The nanobody in this study starts out covering a patch of a helix-hairpin-helix domain-containing protein where small, greasy side chains from helices and loops lie among acidic ones.

Target sequence: MMWVEFVKSRQGLAYFAGDIVKMDEENAKTLIDEGFVKPSQQPDESDLPIDLPARSALIKEGLISKDAVLAAKEVLTDIKGIGEKTAAEIIEILGK

Starting nanobody: EVQLVESGGGLVQAGGSLRLSCVASGITLENQILAWYRQPPGNERDWVATIFRDKARYADSVKGRFTVSRDNAKNTLYLQMNSLEPEDTATYYCWDIKLNIWGQGTLVTVSS

Predicted complex (target, then binder):
């Protein structure tokens, strides 16, 4: 099993460019050879709950810890993909 | 090496003004989430202001008196503090939230 990042979508797979997934090494090698993925690392060095709303958007912006997200609470709505409702949910979940 | 260095603190009378600077090296501030915090003597750090892109947010206790800004050409974060009160006495820190890097702080003392 290894981690790969999609660099372009492939018809018949439910993944898009930028998706990072774990797959068996034979499938990964095939997709690397065909130019659809590149080797990557486990994306989750975050202590953010796995089911946190907009988790991937937070991590993309570089907010990978509960403390960083709470410190940024006043500007969460300025992150692409995070509106007022989602920001409030994030703060409620992390603030407990 | 990434460093944030605050300056501009000092002794000021109540009602006065100061401008704090936070100069960054090793990183460009333009796309960071930057904050000012302050630590009053014998107390915990309190949030003061946060700036991200072209938007700024302020603690209720400083709204209307403090203004945070960024000069990208000088790679510097500023805090303009007006109408200072003795309760504003603290060591002021700048913080890069994404990188979790703090400056060393600059002391502001407001006398009555």
């Amino acid at each position: 099993m290894m981690w790969v990042e999609f660099v372009k979508s492939r018809q018949g797979l439910a993944y898009f460019a930028g998706d990072i997934v774990k797959m068996d090494e034979e499938n990964a090698k095939t997709l690397i050879d065909e130019g659809f993925v590149k080797p990557s690392q486990q994306p989750d060095e975050s202590d953010l709950p796995i089911d946190l709303p907009a988790r991937s958007a937070l991590i993309k912006e570089g907010l990978i810890s509960k403390d960083a997200v709470l410190a940024a609470k006043e500007v969460l709505t300025d992150i692409k993909g995070i509106g007022e409702k989602t920001a409030a949910e994030i703060i409620e979940i992390l603030g407990k | 090496e990434v460093q944030l260095v605050e300056s501009g603190g000092g002794l000021v009378q109540a009602g006065g003004s100061l401008r704090l600077s936070c100069v960054a090296s090793g990183i460009t501030l333009e796309n960071q989430i930057l904050a000012w915090y302050r630590q009053p003597p014998g107390n915990e750090r309190d949030w003061v202001a946060t700036i991200f892109r072209d938007k700024a947010r302020y603690a209720d206790s400083v709204k209307g008196r403090f203004t945070v800004s960024r000069d990208n050409a000088k790679n510097t974060l500023y805090l303009q503090m007006n109408s200072l009160e003795p309760e504003d006495t603290a060591t002021y820190y700048c913080w890069d939230i994404k990188l979790n890097i703090w400056g060393q702080g600059t002391l502001v003392t407001v006398s009555s």

Nothing here is measured in a laboratory: structures and outcomes alike are computed predictions. Numbering is sequential along each chain, with no antibody scheme. Mutations always belong to the nanobody, and each mutant is built on and compared with the template, the best design so far.

In the starting template, CDR1's Asn31 grazes target Glu61 and Ile33 rests on target Leu63, Ala72 and Val75. CDR2's Arg57 hydrogen-bonds to the backbone of target Glu74 and forms a salt bridge with target Asp78. Is Asn31Ser+Ile33Val+Arg57Thr predicted to bind more or less avidly? Far less avidly. No reliable complex emerges. Shortening all three side chains probably sacrifices packing and a charge pair, though the blame cannot be divided.

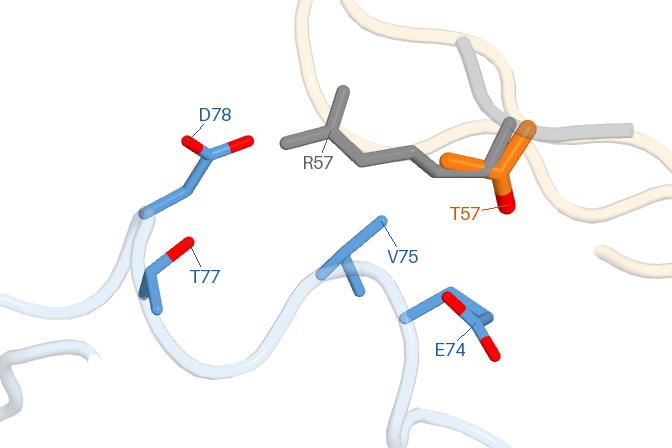
Arg57Thr near target Glu74, Val75 and Asp78, with the old side chain gray, the new one orange and target residues blue. Each close-up shows one of several predicted models, with close polar atoms joined by dashes; the discussion ignores those that don't recur across predictions.

Phe52, in CDR2, lies against target Glu61, Val75, Asp78 and Ile79. Would ordering Phe52Leu give a better binder? Yes, a better one is predicted, and it becomes the template. Leucine touches only target Val75 and Ile79, perhaps suiting this greasy pair without pressing a ring against the acids. Arg57 gains target Val75 and Lys98 gains target Gly62, while Ile33 loses target Ala72 and Val75, and Lys55 loses its salt bridge to target Asp78.

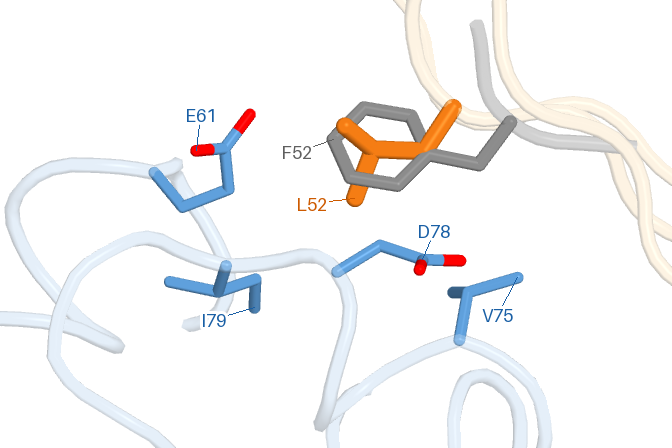
Phe52Leu beside target Glu61, Val75, Asp78 and Ile79.

Ile33 now touches target Leu63, Arg57 still pairs with target Asp78, and CDR3's Lys98 hydrogen-bonds to the backbone of target Glu61. Would Ile33Tyr+Arg57Gly+Lys98Ala be a step backward? Yes, predicted binding worsens sharply. The mutant finds no dependable placement. Removing two positive charges facing an acidic surface could explain this, as could crowding by tyrosine.

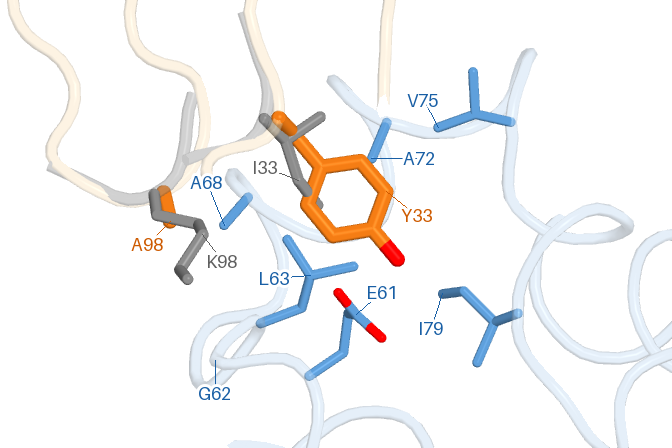
Ile33Tyr and Lys98Ala, overlaid on the template's pose, near target Glu61, Gly62 and Leu63.

Thr28, in CDR1, has no lasting contact with the target. Does Thr28Asn outperform the template? No, they are predicted to perform alike, and the template stays. Asparagine also makes no steady contact, so this polar swap apparently has nothing to act on.

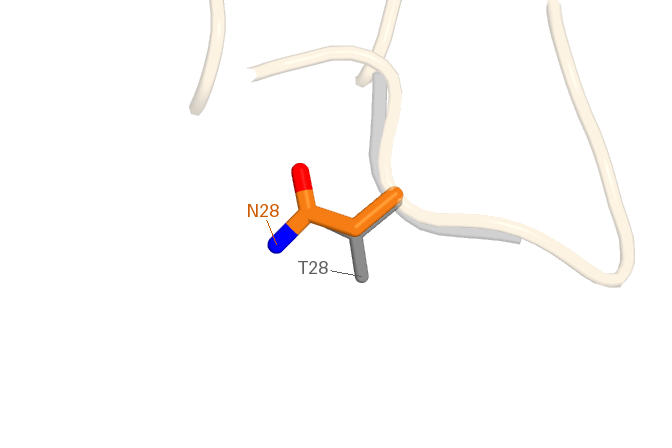
Thr28Asn, with no target residue near enough to draw.

Arg57 meets target Val75 and Asp78, CDR3's Ile97 covers target Ala68, Ala71 and Ala72, and Lys98 meets target Glu61 and Gly62. Does Arg57Lys+Ile97Ala+Lys98Gln leave predicted binding better or worse? Much worse. The model cannot settle on a complex. Lysine keeps the charge at 57 but lacks arginine's broad hydrogen-bonding tip, and alanine probably leaves the target's alanines uncovered; no single cause is isolated.

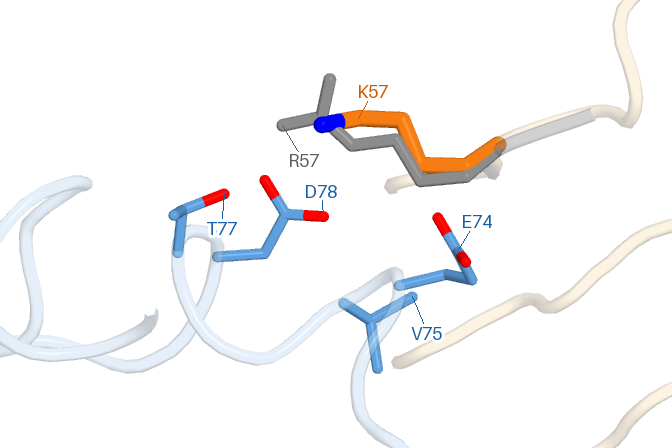
Arg57Lys, overlaid on the template's pose, near target Val75 and Asp78.

Thr28 and its CDR1 neighbor Gln32 make no steady target contacts, while Lys98 bonds to the backbone of target Glu61. Is there reason to worry about Thr28Asn+Gln32Asn+Lys98Asn? No, predicted binding improves greatly, and this becomes the template.

Asn98 keeps that backbone bond. Asn28 rests on target Glu26 and bonds through its own backbone to target Asn27, while Asn32 brushes target Met1, Asp24 and Asn27. Framework Val2 gains target Arg10, Gln11 and Gly12, including a backbone-to-backbone bond with Gln11, though Ile97 loses target Ala68. The gain plausibly comes from engaging this second patch. Thr28Asn alone was neutral, so the other mutations matter, but their shares are unknown.

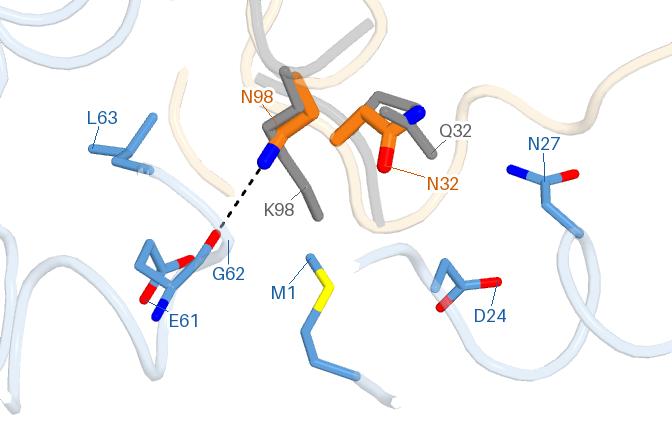
Lys98Asn and Gln32Asn, with the old binder overlaid on the new pose, near target Met1, Asp24, Asn27 and Glu61.

In this template, Leu52 touches target Val75 and Ile79, while CDR3's Leu99 and Ile101 touch target Met23 and Leu13, respectively. Should Leu52Asn+Leu99Met+Ile101Phe bind more or less avidly? Far less avidly, by prediction. No convincing complex forms. Three hydrophobic contacts change together, one turning polar and two changing shape, and any might be responsible.

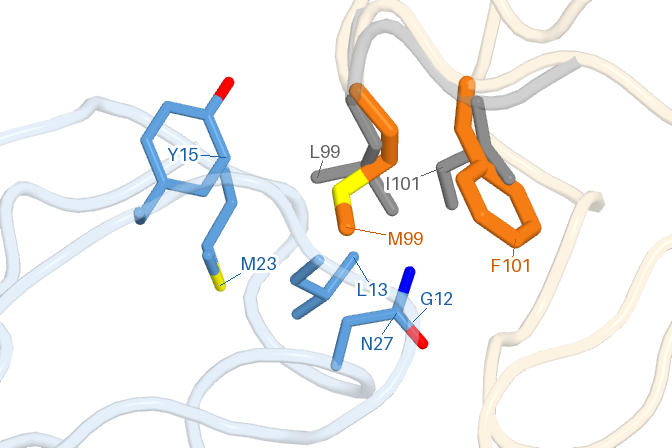
Leu99Met and Ile101Phe, overlaid on the template's pose, near target Leu13, Tyr15 and Met23.

Asn32 only skims target Met1, Asp24 and Asn27. Would Asn32Pro be a better binder to order? No, it is predicted to be much worse. Proline makes no steady contact and the nanobody shifts. Ile97 regains target Ala68 and Asn98 bonds to the backbone of target Gly62, but Val2 loses target Arg10, Gln11 and Gly12. Proline's rigid backbone may reshape CDR1, with effects well beyond its own site.

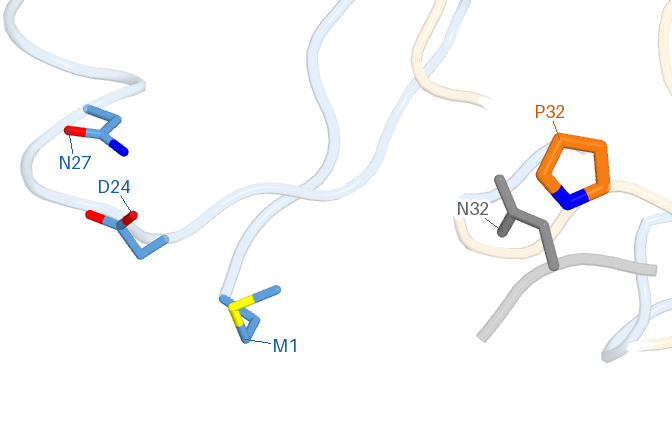
Asn32Pro near target Met1, Asp24 and Asn27.

CDR2's Thr50 sits on target Val75, Ile97 on target Ala71 and Ala72, and Leu99 on target Met23. Would Thr50Leu+Ile97Thr+Leu99Phe set the binder back? Yes, predicted binding falls steeply. The mutant has no trustworthy pose. Larger residues at 50 and 99 may crowd the interface, while threonine offers the alanines less greasy surface.

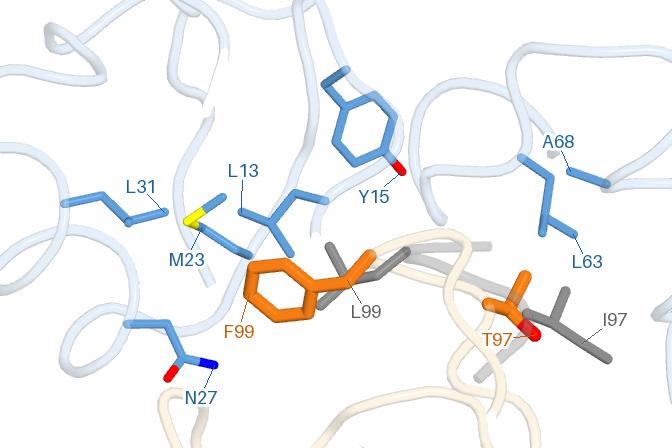
Leu99Phe and Ile97Thr near target Leu13, Met23, Leu63 and Ala68.

Asn98 hydrogen-bonds to the backbone of target Glu61. Does Asn98Ser outperform the template? No, it is predicted to underperform badly. Serine's backbone bonds to target Tyr15 instead. Leu52 gains target Asp78, but Asn28 loses target Glu26 and Asn31 loses target Asp24. Serine may be too short for the bond that both lysine and asparagine make.

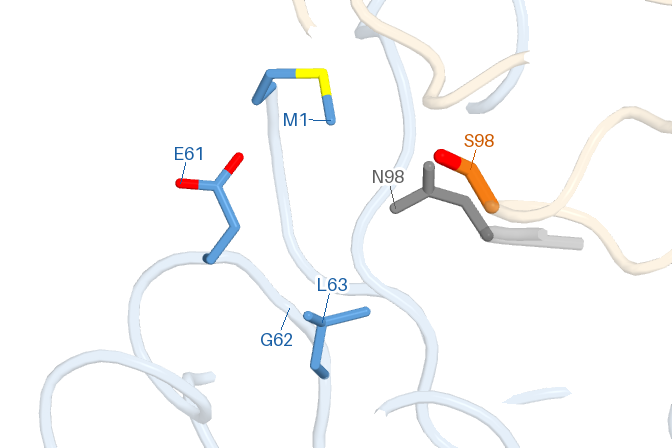
Asn98Ser near target Met1, Glu61, Gly62 and Leu63.

Asn28 meets target Glu26 and Asn27, Leu52 meets target Val75 and Ile79, and CDR2's Lys55 leans on target Asp78. Is predicted binding better or worse with Asn28Asp+Leu52Phe+Lys55Arg? Far worse. No credible complex appears. Aspartate could be repelled by target Glu26, and phenylalanine undoes an earlier gain, but the three effects cannot be separated.

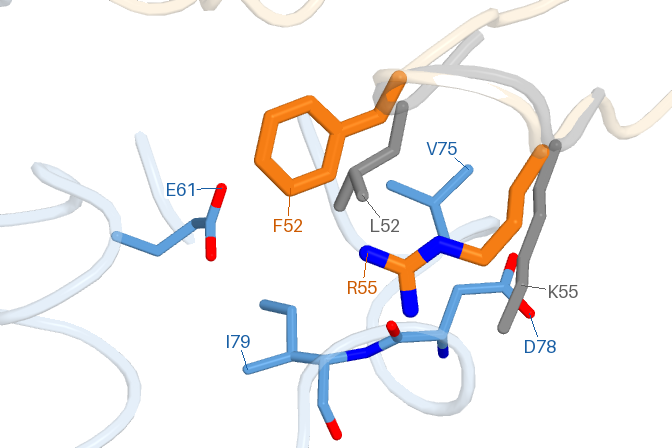
Leu52Phe and Lys55Arg, overlaid on the template's pose, near target Val75, Asp78 and Ile79.

Ile101 nestles against target Leu13. Should Ile101Asn be a worry? Yes, binding is predicted to worsen greatly. Asparagine hydrogen-bonds to the backbone of target Gly12, and Ile33 and Ile97 regain target Val75 and Ala68, but Val2 loses target Gln11 and Gly12. The new polar bond apparently cannot replace hydrophobic packing.

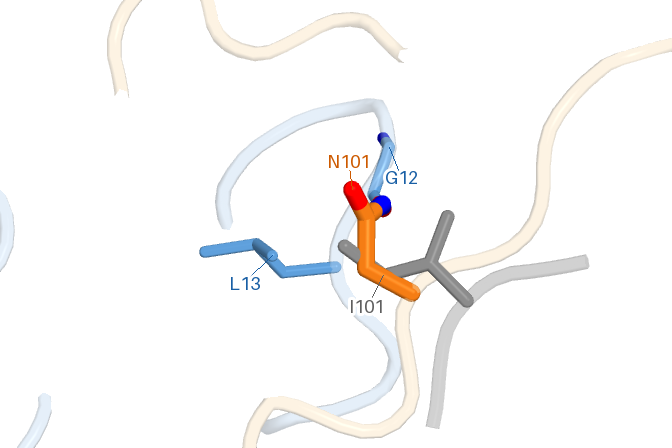
Ile101Asn beside target Gly12 and Leu13.

Leu99 rests on target Met23. Is Leu99Pro expected to bind more or less avidly? Much less avidly. No reliable arrangement is found. Proline both shortens the greasy side chain and constrains CDR3, either of which could undo the fit.

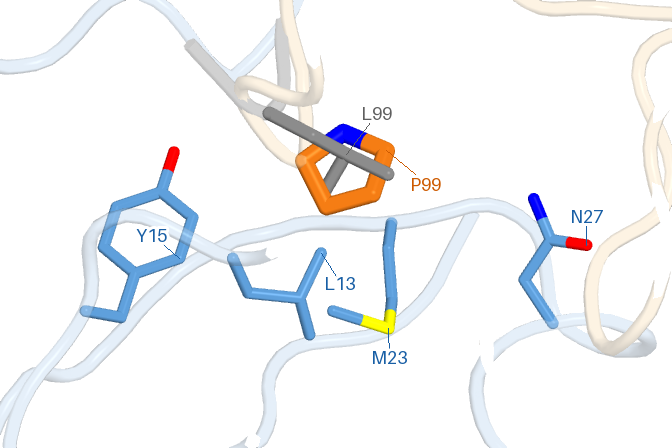
Leu99Pro near target Leu13, Tyr15, Met23 and Asn27.

Asn28 lies on target Glu26, its backbone bonded to target Asn27. Would ordering Asn28Gly yield a better binder? No, a far worse one is predicted. Glycine holds no steady contact, and although Ile33 regains target Val75, Val2 loses target Gln11 and Gly12. Position 28 seems to matter once the second patch is engaged, and glycine may leave CDR1 too flexible.

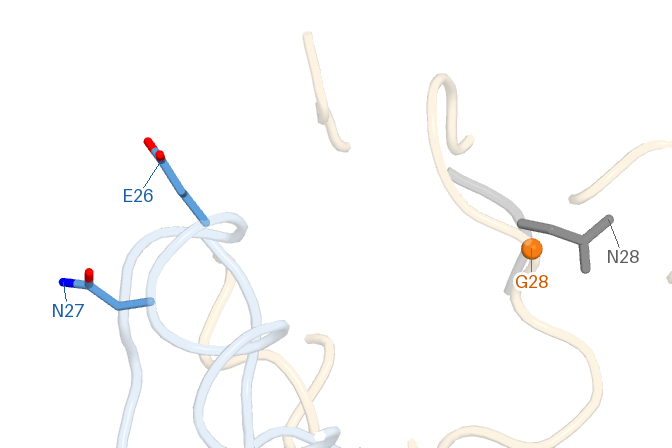
Asn28Gly near target Glu26 and Asn27.

Ile33 touches target Leu63, while CDR2's Arg53 and Arg57 form salt bridges with target Glu61 and Asp78, respectively. Would Ile33Ser+Arg53Pro+Arg57Tyr be a step backward? Yes, a large one in the prediction. The complex is left uncertain, plausibly because two charge pairs and a hydrophobic contact go at once.

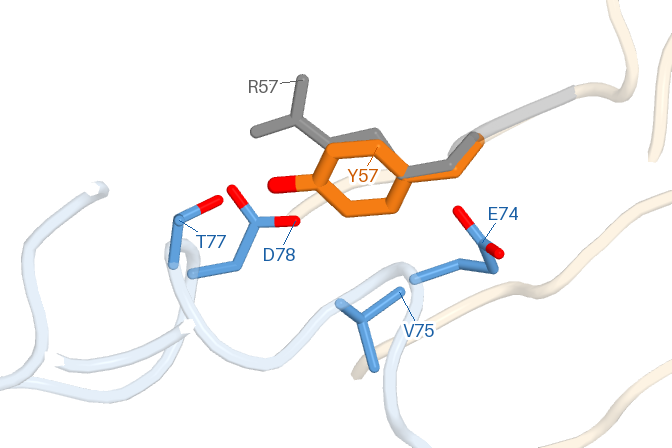
Arg57Tyr, overlaid on the template's pose, near target Glu74, Val75 and Asp78.

Arg57 lies across target Val75 as it pairs with target Asp78. Does Arg57Tyr alone outperform the template? No, it is predicted to fall far short. Tyrosine touches both residues and hydrogen-bonds to target Asp78, while Ile33 regains target Val75 and Leu52 loses target Ile79. A neutral hydrogen bond seems a poor substitute for the salt bridge.

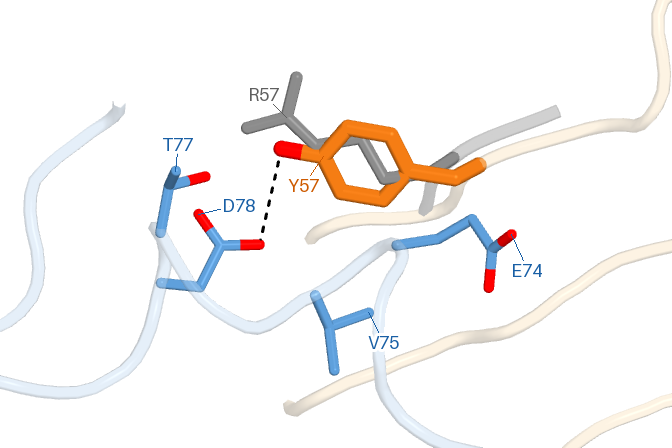
Arg57Tyr beside target Val75, Thr77 and Asp78.

The best design overall carries Thr28Asn+Gln32Asn+Phe52Leu+Lys98Asn. It has a confidently modelled interface and is predicted to bind far better than the starting nanobody.

Final nanobody: EVQLVESGGGLVQAGGSLRLSCVASGINLENNILAWYRQPPGNERDWVATILRDKARYADSVKGRFTVSRDNAKNTLYLQMNSLEPEDTATYYCWDINLNIWGQGTLVTVSS

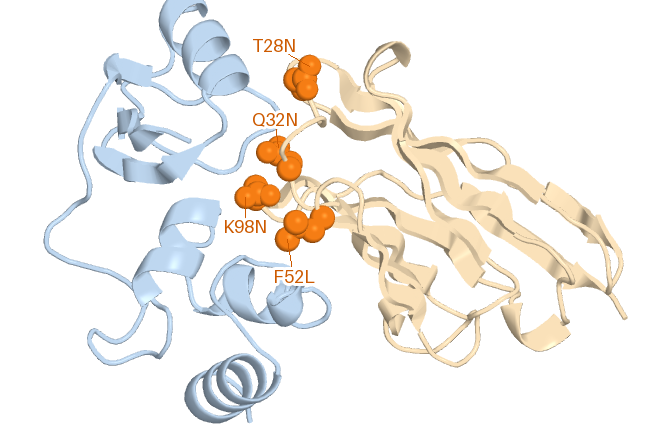
The final complex, with the target pale blue, the nanobody pale orange and the changed side chains as orange spheres.

For this target, the predictions favor a binder that spans two patches. On the original one, they favor leucine at 52 against target Val75 and Ile79, arginine at 57 facing target Asp78, and asparagine at 98 reaching the backbone of target Glu61. Ile33, Thr50, Arg53 and Ile97 also make contacts there, but are changed only in combinations, so their individual needs are less certain.

On the second patch, the predictions favor aliphatic side chains at 99 and 101 against target Met23 and Leu13, asparagines at 28 and 32 near target Asn27, and Val2 lying along target Arg10 to Gly12. They disfavor proline at 32 or 99, glycine at 28, serine at 98, and trading a hydrophobic contact at 101 or the salt bridge at 57 for a neutral hydrogen bond.